Interviewer: The target is an HTH arsR-type domain-containing protein from Ktedonospora formicarum: MDRAARQLKALADPVRLHLLQILAQVHGTLCVSEVVKRCTLTQPTISWHLRILREVGLVGVTKQGRYAYYHVKAETLAQVRHQLLLLEQETQRVLENPS

The starting nanobody, numbered sequentially, is: QVQLQESGGGVVGPGGSLRLACAFSGRTSGLYAMAWFRQTPGEERDFVAAIDLSDDDTSYGDFVEGRFTITRDNAKNTVNLQMNFLKPEDTADYYCAAFERLPGLEDKVYWGQGTQVTVSS

Co-folded model of the target and the binder:
């Protein structure tokens, strides 16, 4: 419950969704300076929002030298989707069995 | 415009403490977060700490390792950074930043003038 809520809060931001889309469309990983080239956001903004996404496990980080490289963690997205699916399924069960 | 004024920098020995303050004023109605960054000459600004203005949720750079605490004082319109167990590697100019959301998935970052922290043995 708490983990899913923190993950949903992290997703509830148009900048963070945009960053996830940028990362998801690349084969491999990107560092912050490469992400800057793909959007209109500033480096401090990107760094801060990527940190938020990392803290809830929506992105992973690999360090090479002094650079941190980010990628979307698809398994975390699937966990969030599954929680929403369970809620949808419970709602459908109640609708199919009116009192 | 948002105006930011840092204070509290200085010289301290290793293991010492400093408390930085950032007073913010002017047009604040679009701000969603405040942060501290630091910079050494010739390098890009490194993320130190941030606080979300809606719920006071906080985030820290990896190098902080539990030594710094960001807090907000709404009555004084300040954001503070308590820095403990300072190391020579923490020597830098420390900058307060304010983040404003703009249309079109753009953010604007407002910067203070910076305050120098020097940790020397």
């Amino acid at each position: 419950m708490d983990r899913a809520a923190r993950q949903l809060k992290a997703l509830a931001d148009p900048v963070r969704l945009h960053l996830l889309q940028i990362l998801a469309q690349v084969h491999g990983t990107l560092c912050v300076s490469e992400v800057v080239k793909r959007c209109t956001l500033t480096q401090p903004t990107i760094s801060w929002h990527l940190r938020i996404l990392r803290e809830v496990g929506l992105v992973g980080v690999t360090k090479q030298g002094r650079y941190a490289y980010y990628h979307v963690k698809a398994e975390t997205l699937a966990q969030v989707r599954h929680q929403l699916l369970l809620l949808e399924q419970e709602t459908q069960r109640v609708l199919e069995n009116p009192s | 415009q948002v105006q930011l004024q840092e204070s509290g920098g200085g010289v301290v020995g290793p293991g010492g403490s400093l408390r930085l303050a950032c007073a913010f004023s002017g047009r604040t109605s679009g701000l969603y977060a405040m942060a501290w960054f630091r910079q050494t000459p010739g390098e890009e600004r490194d993320f130190v700490a941030a606080i979300d203005l809606s719920d006071d949720d906080t985030s820290y750079g990896d190098f902080v390792e539990g030594r710094f605490t960001i807090t907000r004082d709404n009555a004084k319109n300040t954001v503070n950074l308590q820095m403990n167990f300072l190391k020579p590697e923490d020597t830098a100019d420390y900058y307060c930043a304010a983040f404003e959301r703009l249309p079109g998935l753009e953010d604007k970052v407002y910067w203070g003038q910076g305050t120098q922290v020097t940790v020397s043995s």

Designer: All structures and binding outcomes here are computed predictions, not measurements.

Interviewer: Is the binder edit L105S, in CDR3, likely to hurt the interaction?

Designer: No, it probably stays the same. Leucine rests against the target's P14 and H18, while the smaller serine keeps only P14. New hydrogen bonds, from binder E106 to target T40 and binder D107 to target H49, may compensate.

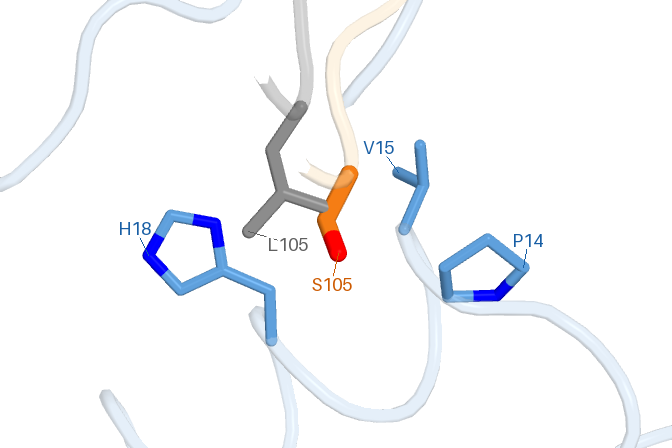
L105S near target P14, V15 and H18, with the old side chain gray, the new one orange and target residues blue. The close-ups each come from a single predicted structure, whose polar contacts are dashed; only those that persist from model to model count as bonds in the text.

Interviewer: Does L105M represent an improvement?

Designer: No, predicted binding is neither better nor worse. Methionine, also hydrophobic, keeps both of leucine's contacts, and binder D107 again bonds to target H49.

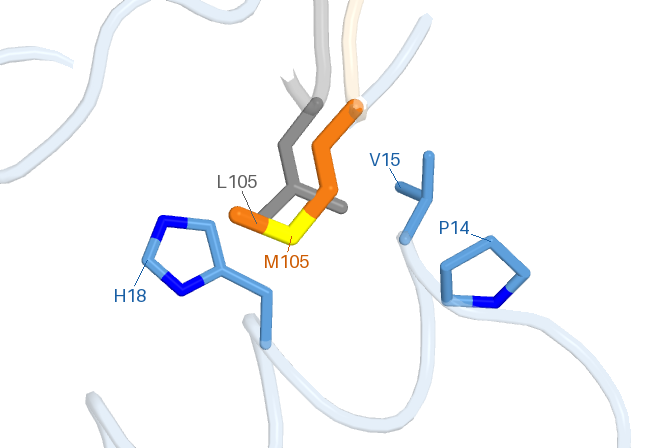
L105M near target P14, V15 and H18.

Interviewer: Any binding penalty from D55S+R101K?

Designer: Yes, a predicted penalty. Binder D55 in CDR2 and R101 in CDR3 form salt bridges with target K9 and D13, respectively. Serine drops one charge and lysine reshapes the other, but the variant has no reliable pose, and neither edit can be singled out.

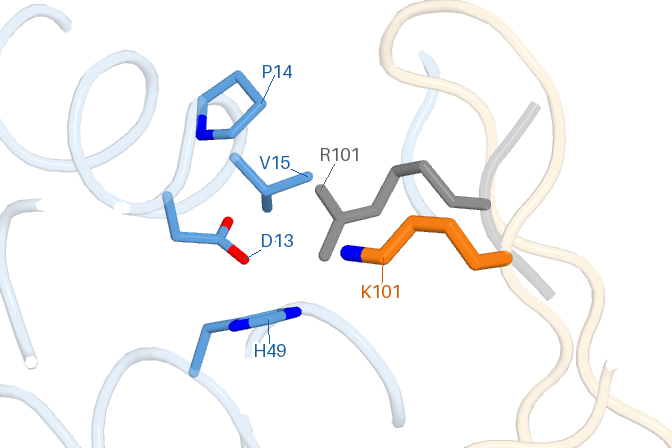
R101K near target D13, P14, V15 and H49.

Interviewer: What happens to binding with L105I?

Designer: It probably stays level. Isoleucine still covers target P14 and H18, and the bond from binder D107 to target H49 reappears. This patch seems indifferent to the exact side-chain shape.

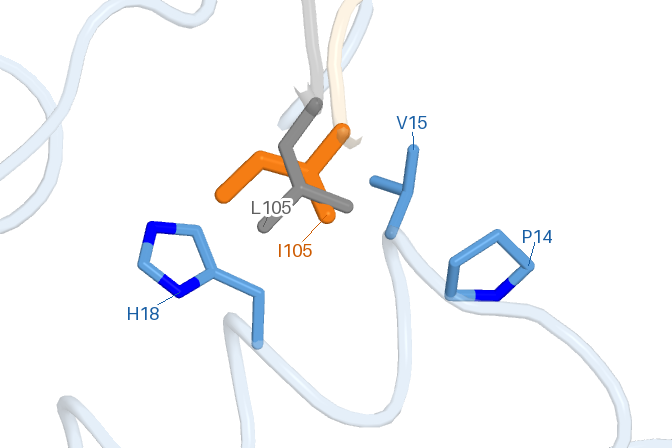
L105I near target P14, V15 and H18.

Interviewer: Does D107F outperform the best design so far?

Designer: No, it underperforms in the predictions. This CDR3 aspartate lies against target T45, and the variant's placement is uncertain. A bulky ring unable to hydrogen-bond may suit that polar spot poorly.

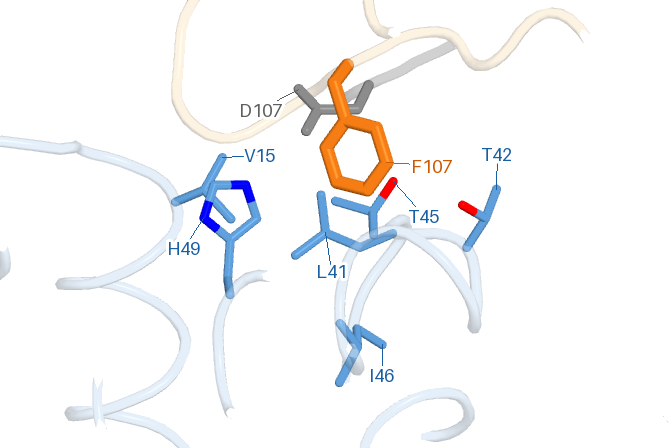
D107F, laid onto the earlier pose, near target V15, L41, T42, T45, I46 and H49.

Interviewer: Does S59Q+L105F give the target a stronger partner?

Designer: No, a computationally equivalent one. Both edits enlarge contact residues: binder S59, in CDR2, hydrogen-bonds to target E55, and L105 meets target P14 and H18. Without a dependable pose for the variant, contacts cannot explain the tie.

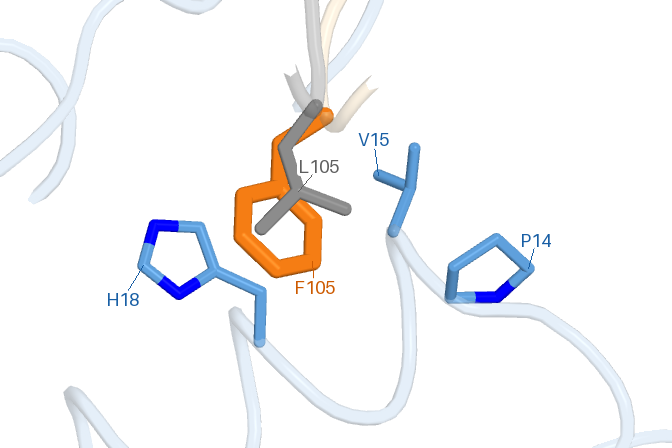
L105F near target P14, V15 and H18.

Interviewer: Is R101I likely to hurt?

Designer: No, binding probably holds steady. The salt bridge to target D13 goes, but isoleucine settles against target V15, and binder D107 gains target L41 and T42. Added packing plausibly offsets the lost charge pair.

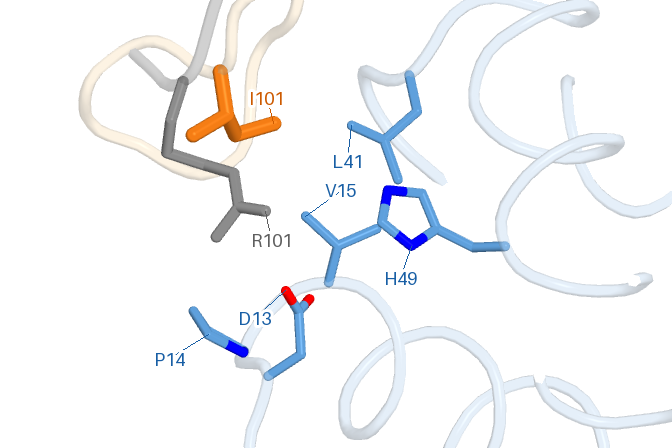
R101I near target D13, P14, V15, L41 and H49.

Interviewer: Is G104E an improvement?

Designer: No, predicted binding is unchanged. At this CDR3 position, glycine and glutamate both merely graze target T40, so the new charge seems to find no partner.

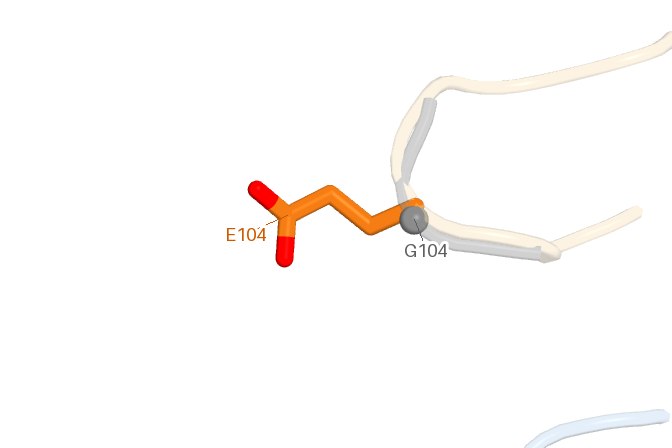
G104E, with no target residue close enough to draw.

Interviewer: Any penalty from S59K+F99Q?

Designer: Yes, a modelled penalty. The binder trades the serine bonded to target E55 for a long cation, and the CDR3 ring covering target P44 and T45 for a polar amide. No clear pose emerges, and either edit could be responsible.

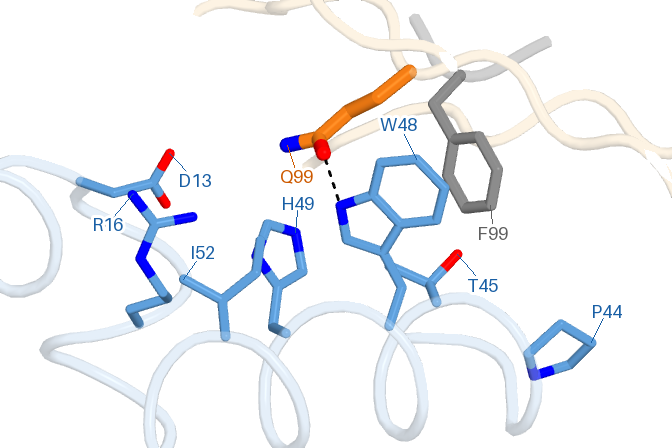
F99Q near target D13, R16, P44, T45, W48, H49 and I52.

Interviewer: What happens when the binder carries D107Y?

Designer: Binding probably deteriorates, and the pose becomes uncertain. Tyrosine can hydrogen-bond, yet fails like phenylalanine, suggesting that the site beside target T45 needs aspartate's compact shape or charge.

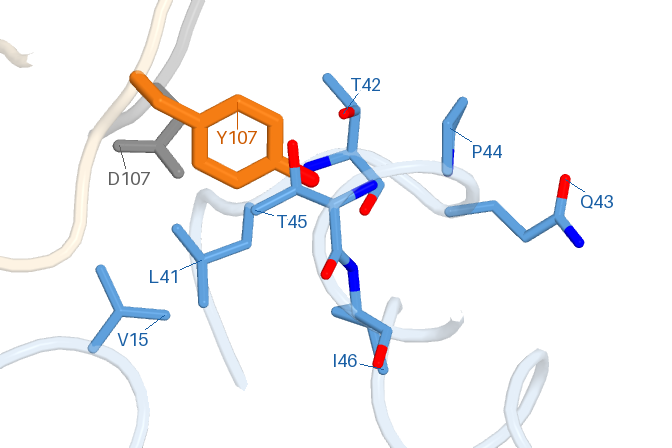
D107Y, laid onto the earlier pose, near target V15, L41, T42, Q43, P44, T45 and I46.

Interviewer: Does R101Y+E106D outperform the best design so far?

Designer: No, predicted performance is on par. Tyrosine replaces the salt bridge with hydrogen bonds to target D13 and H49, plus packing on V15, apparently a fair exchange. Either acid at CDR3 position 106 only brushes target T40 and L41, while binder D107 picks up target L41 and T42.

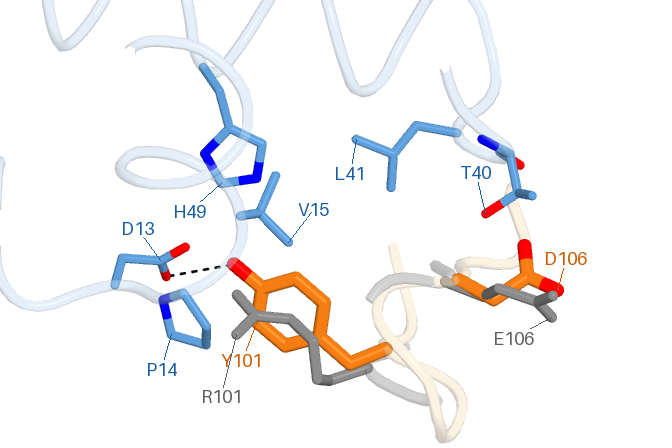
R101Y+E106D near target D13, P14, V15, T40, L41 and H49.

Interviewer: Does R101P make a stronger partner?

Designer: No, a weaker one is predicted, with no trustworthy pose. Isoleucine also gives up the bridge to target D13 and is tolerated, so proline may restrict the loop's backbone or supply no replacement contact.

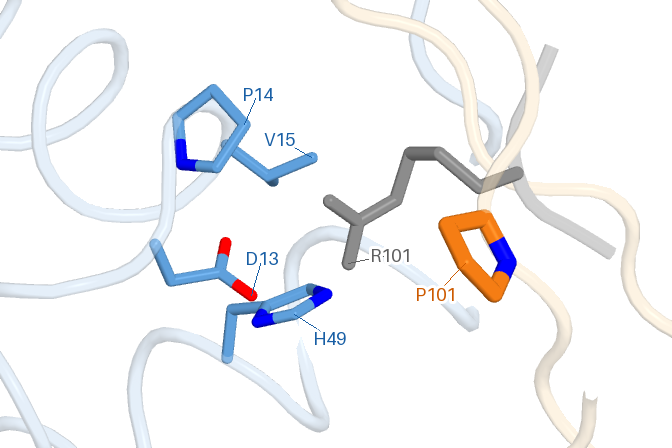
R101P near target D13, P14, V15 and H49.

Interviewer: Is K108I, also in CDR3, likely to hurt?

Designer: No, it should actually help, and this becomes the best design so far. Neither side chain touches the target consistently, so direct contacts don't explain the gain. The effect may run through the loop's shape, since neighboring D107 now hydrogen-bonds to target T42 and T45.

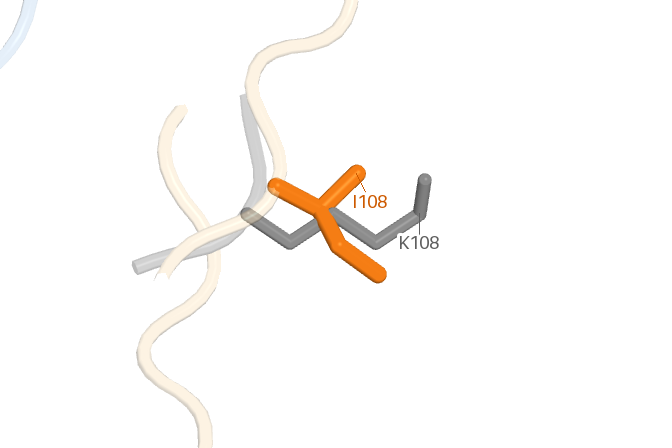
K108I, with no target residue close enough to draw.

Interviewer: With K108I carried forward, is A50V+D107L an improvement?

Designer: No, a large predicted regression, leaving the pose unresolved. Valine might crowd target W48, which the CDR2 alanine touches, and leucine cannot make aspartate's hydrogen bonds to target T42 and T45. This trial cannot separate the two.

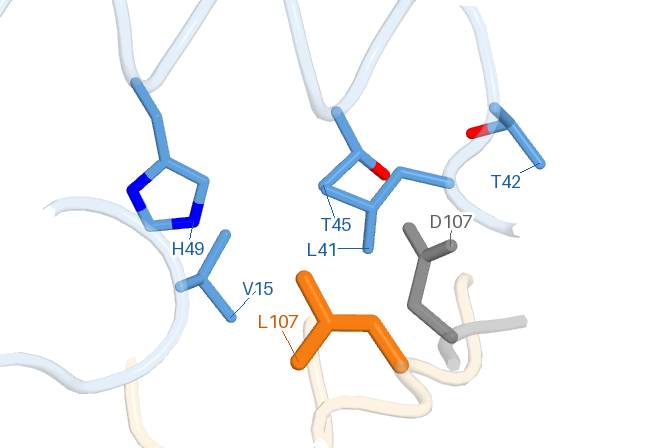
D107L near target V15, L41, T42, T45 and H49.

Interviewer: Any penalty from Y32R+E106S?

Designer: None; it's a predicted bonus, and both edits are kept. In CDR1, arginine gives up tyrosine's hydrogen bond to target H49, retains contact with W48 and forms a salt bridge with D13, despite the target's positive R16 nearby. Serine 106, like glutamate, only skims target T40 and L41. Binder R101 also gains target V15, and binder V109 gains target T42. The bridge is a plausible cause, but neither edit is tested alone.

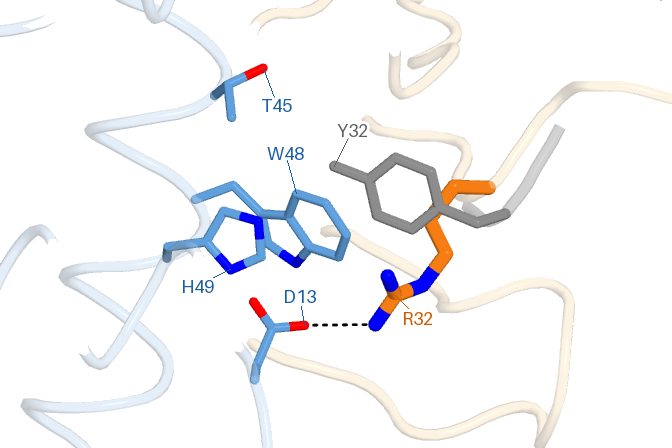
Y32R near target D13, T45, W48 and H49.

Interviewer: What happens when F99L is added?

Designer: Binding probably improves, giving a new best design so far. Phenylalanine touches target P44, T45 and W48, whereas leucine keeps only W48. However, binder F37, D52 and D107 gain target S47, W48 and L41, respectively. A smaller hydrophobic side chain may let the surrounding surfaces fit more closely.

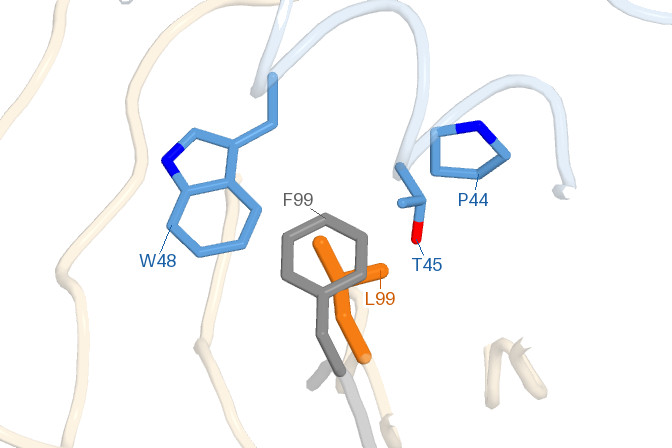
F99L near target P44, T45 and W48.

Interviewer: Does D107L alone outperform that design?

Designer: No, it is predicted to underperform badly, with no credible pose. Aspartate nestles against target L41, T42 and T45, hydrogen-bonding to both threonines and to T42's backbone. Leucine is similar in size, so losing those polar interactions is the likely cause.

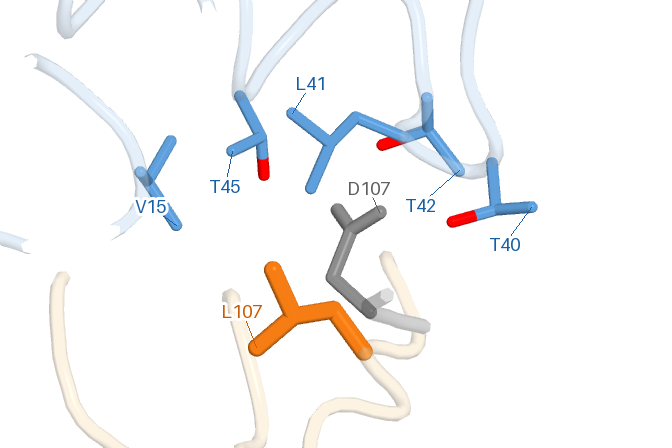
D107L, laid onto the earlier pose, near target V15, T40, L41, T42 and T45.

Interviewer: Does S106D make a stronger partner?

Designer: No, a far weaker one in the predictions, and its placement is unclear. Serine now sits against target T40. Both acids are tolerated here in earlier designs, where this position hardly meets the target, so the closer fit may leave less room for a larger, charged group.

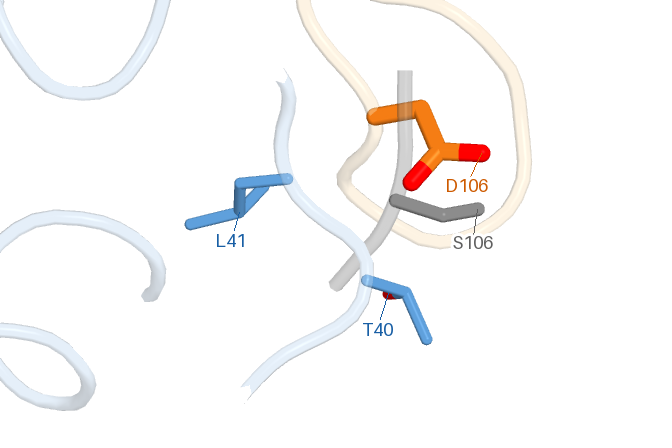
S106D near target T40 and L41.

Interviewer: Is S59R likely to hurt?

Designer: Yes, it likely hurts a great deal. Serine now only lightly contacts target W48, R51, I52 and E55. Arginine could in principle pair with E55, but yields no convincing pose. The earlier glutamine variant ties while the lysine variant loses, hinting that a long positive side chain fits poorly near target R51, though both carry second edits.

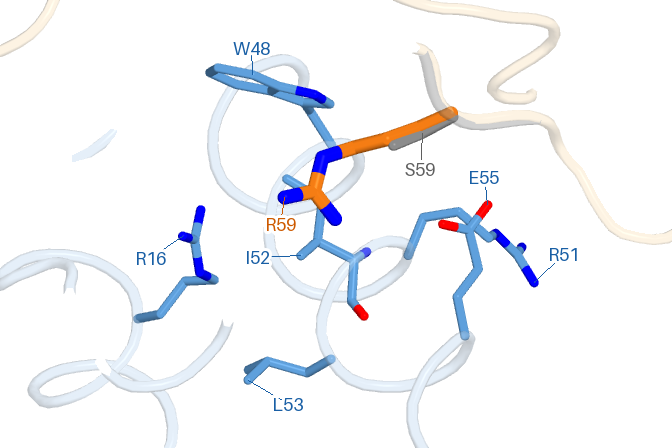
S59R, laid onto the earlier pose, near target R16, W48, R51, I52, L53 and E55.

Interviewer: Which design is best overall?

Designer: The one carrying Y32R+F99L+E106S+K108I, which has a confidently modelled interface and is predicted to bind far better than the start: QVQLQESGGGVVGPGGSLRLACAFSGRTSGLRAMAWFRQTPGEERDFVAAIDLSDDDTSYGDFVEGRFTITRDNAKNTVNLQMNFLKPEDTADYYCAALERLPGLSDIVYWGQGTQVTVSS

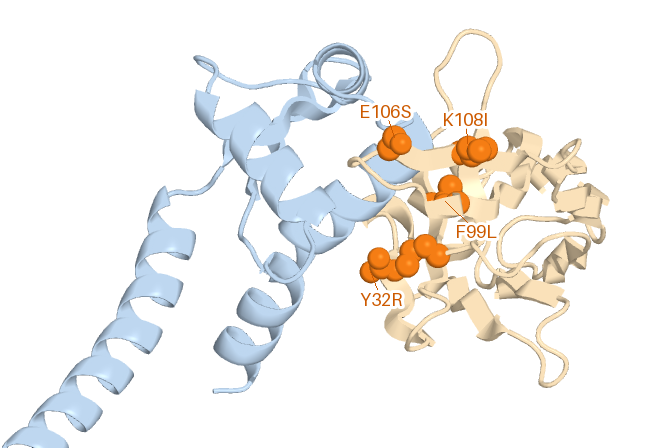
The final complex, with the target pale blue, the binder pale orange and side chains changed from the start as orange spheres.

Interviewer: What does this target want from a binder?

Designer: The predictions favor close packing around the target's helical W48, supplied by binder R32, A33, F47, A50, D52 and L99, with framework F37 and W111 covering target P44. Complementary charges surround this core: binder R32 and R101 meet target D13, binder D55 and D57 meet target K9, and binder D62 meets target R51 and R54.

In CDR3, they favor aspartate at 107 for bonding to target T42 and T45, leucine over phenylalanine at 99, and isoleucine over lysine at 108. Positions 101, 104 and 105 tolerate some variety in the starting design. They argue against aromatic residues or leucine at 107, proline at 101, arginine at 59, and aspartate at 106 once that position rests against target T40.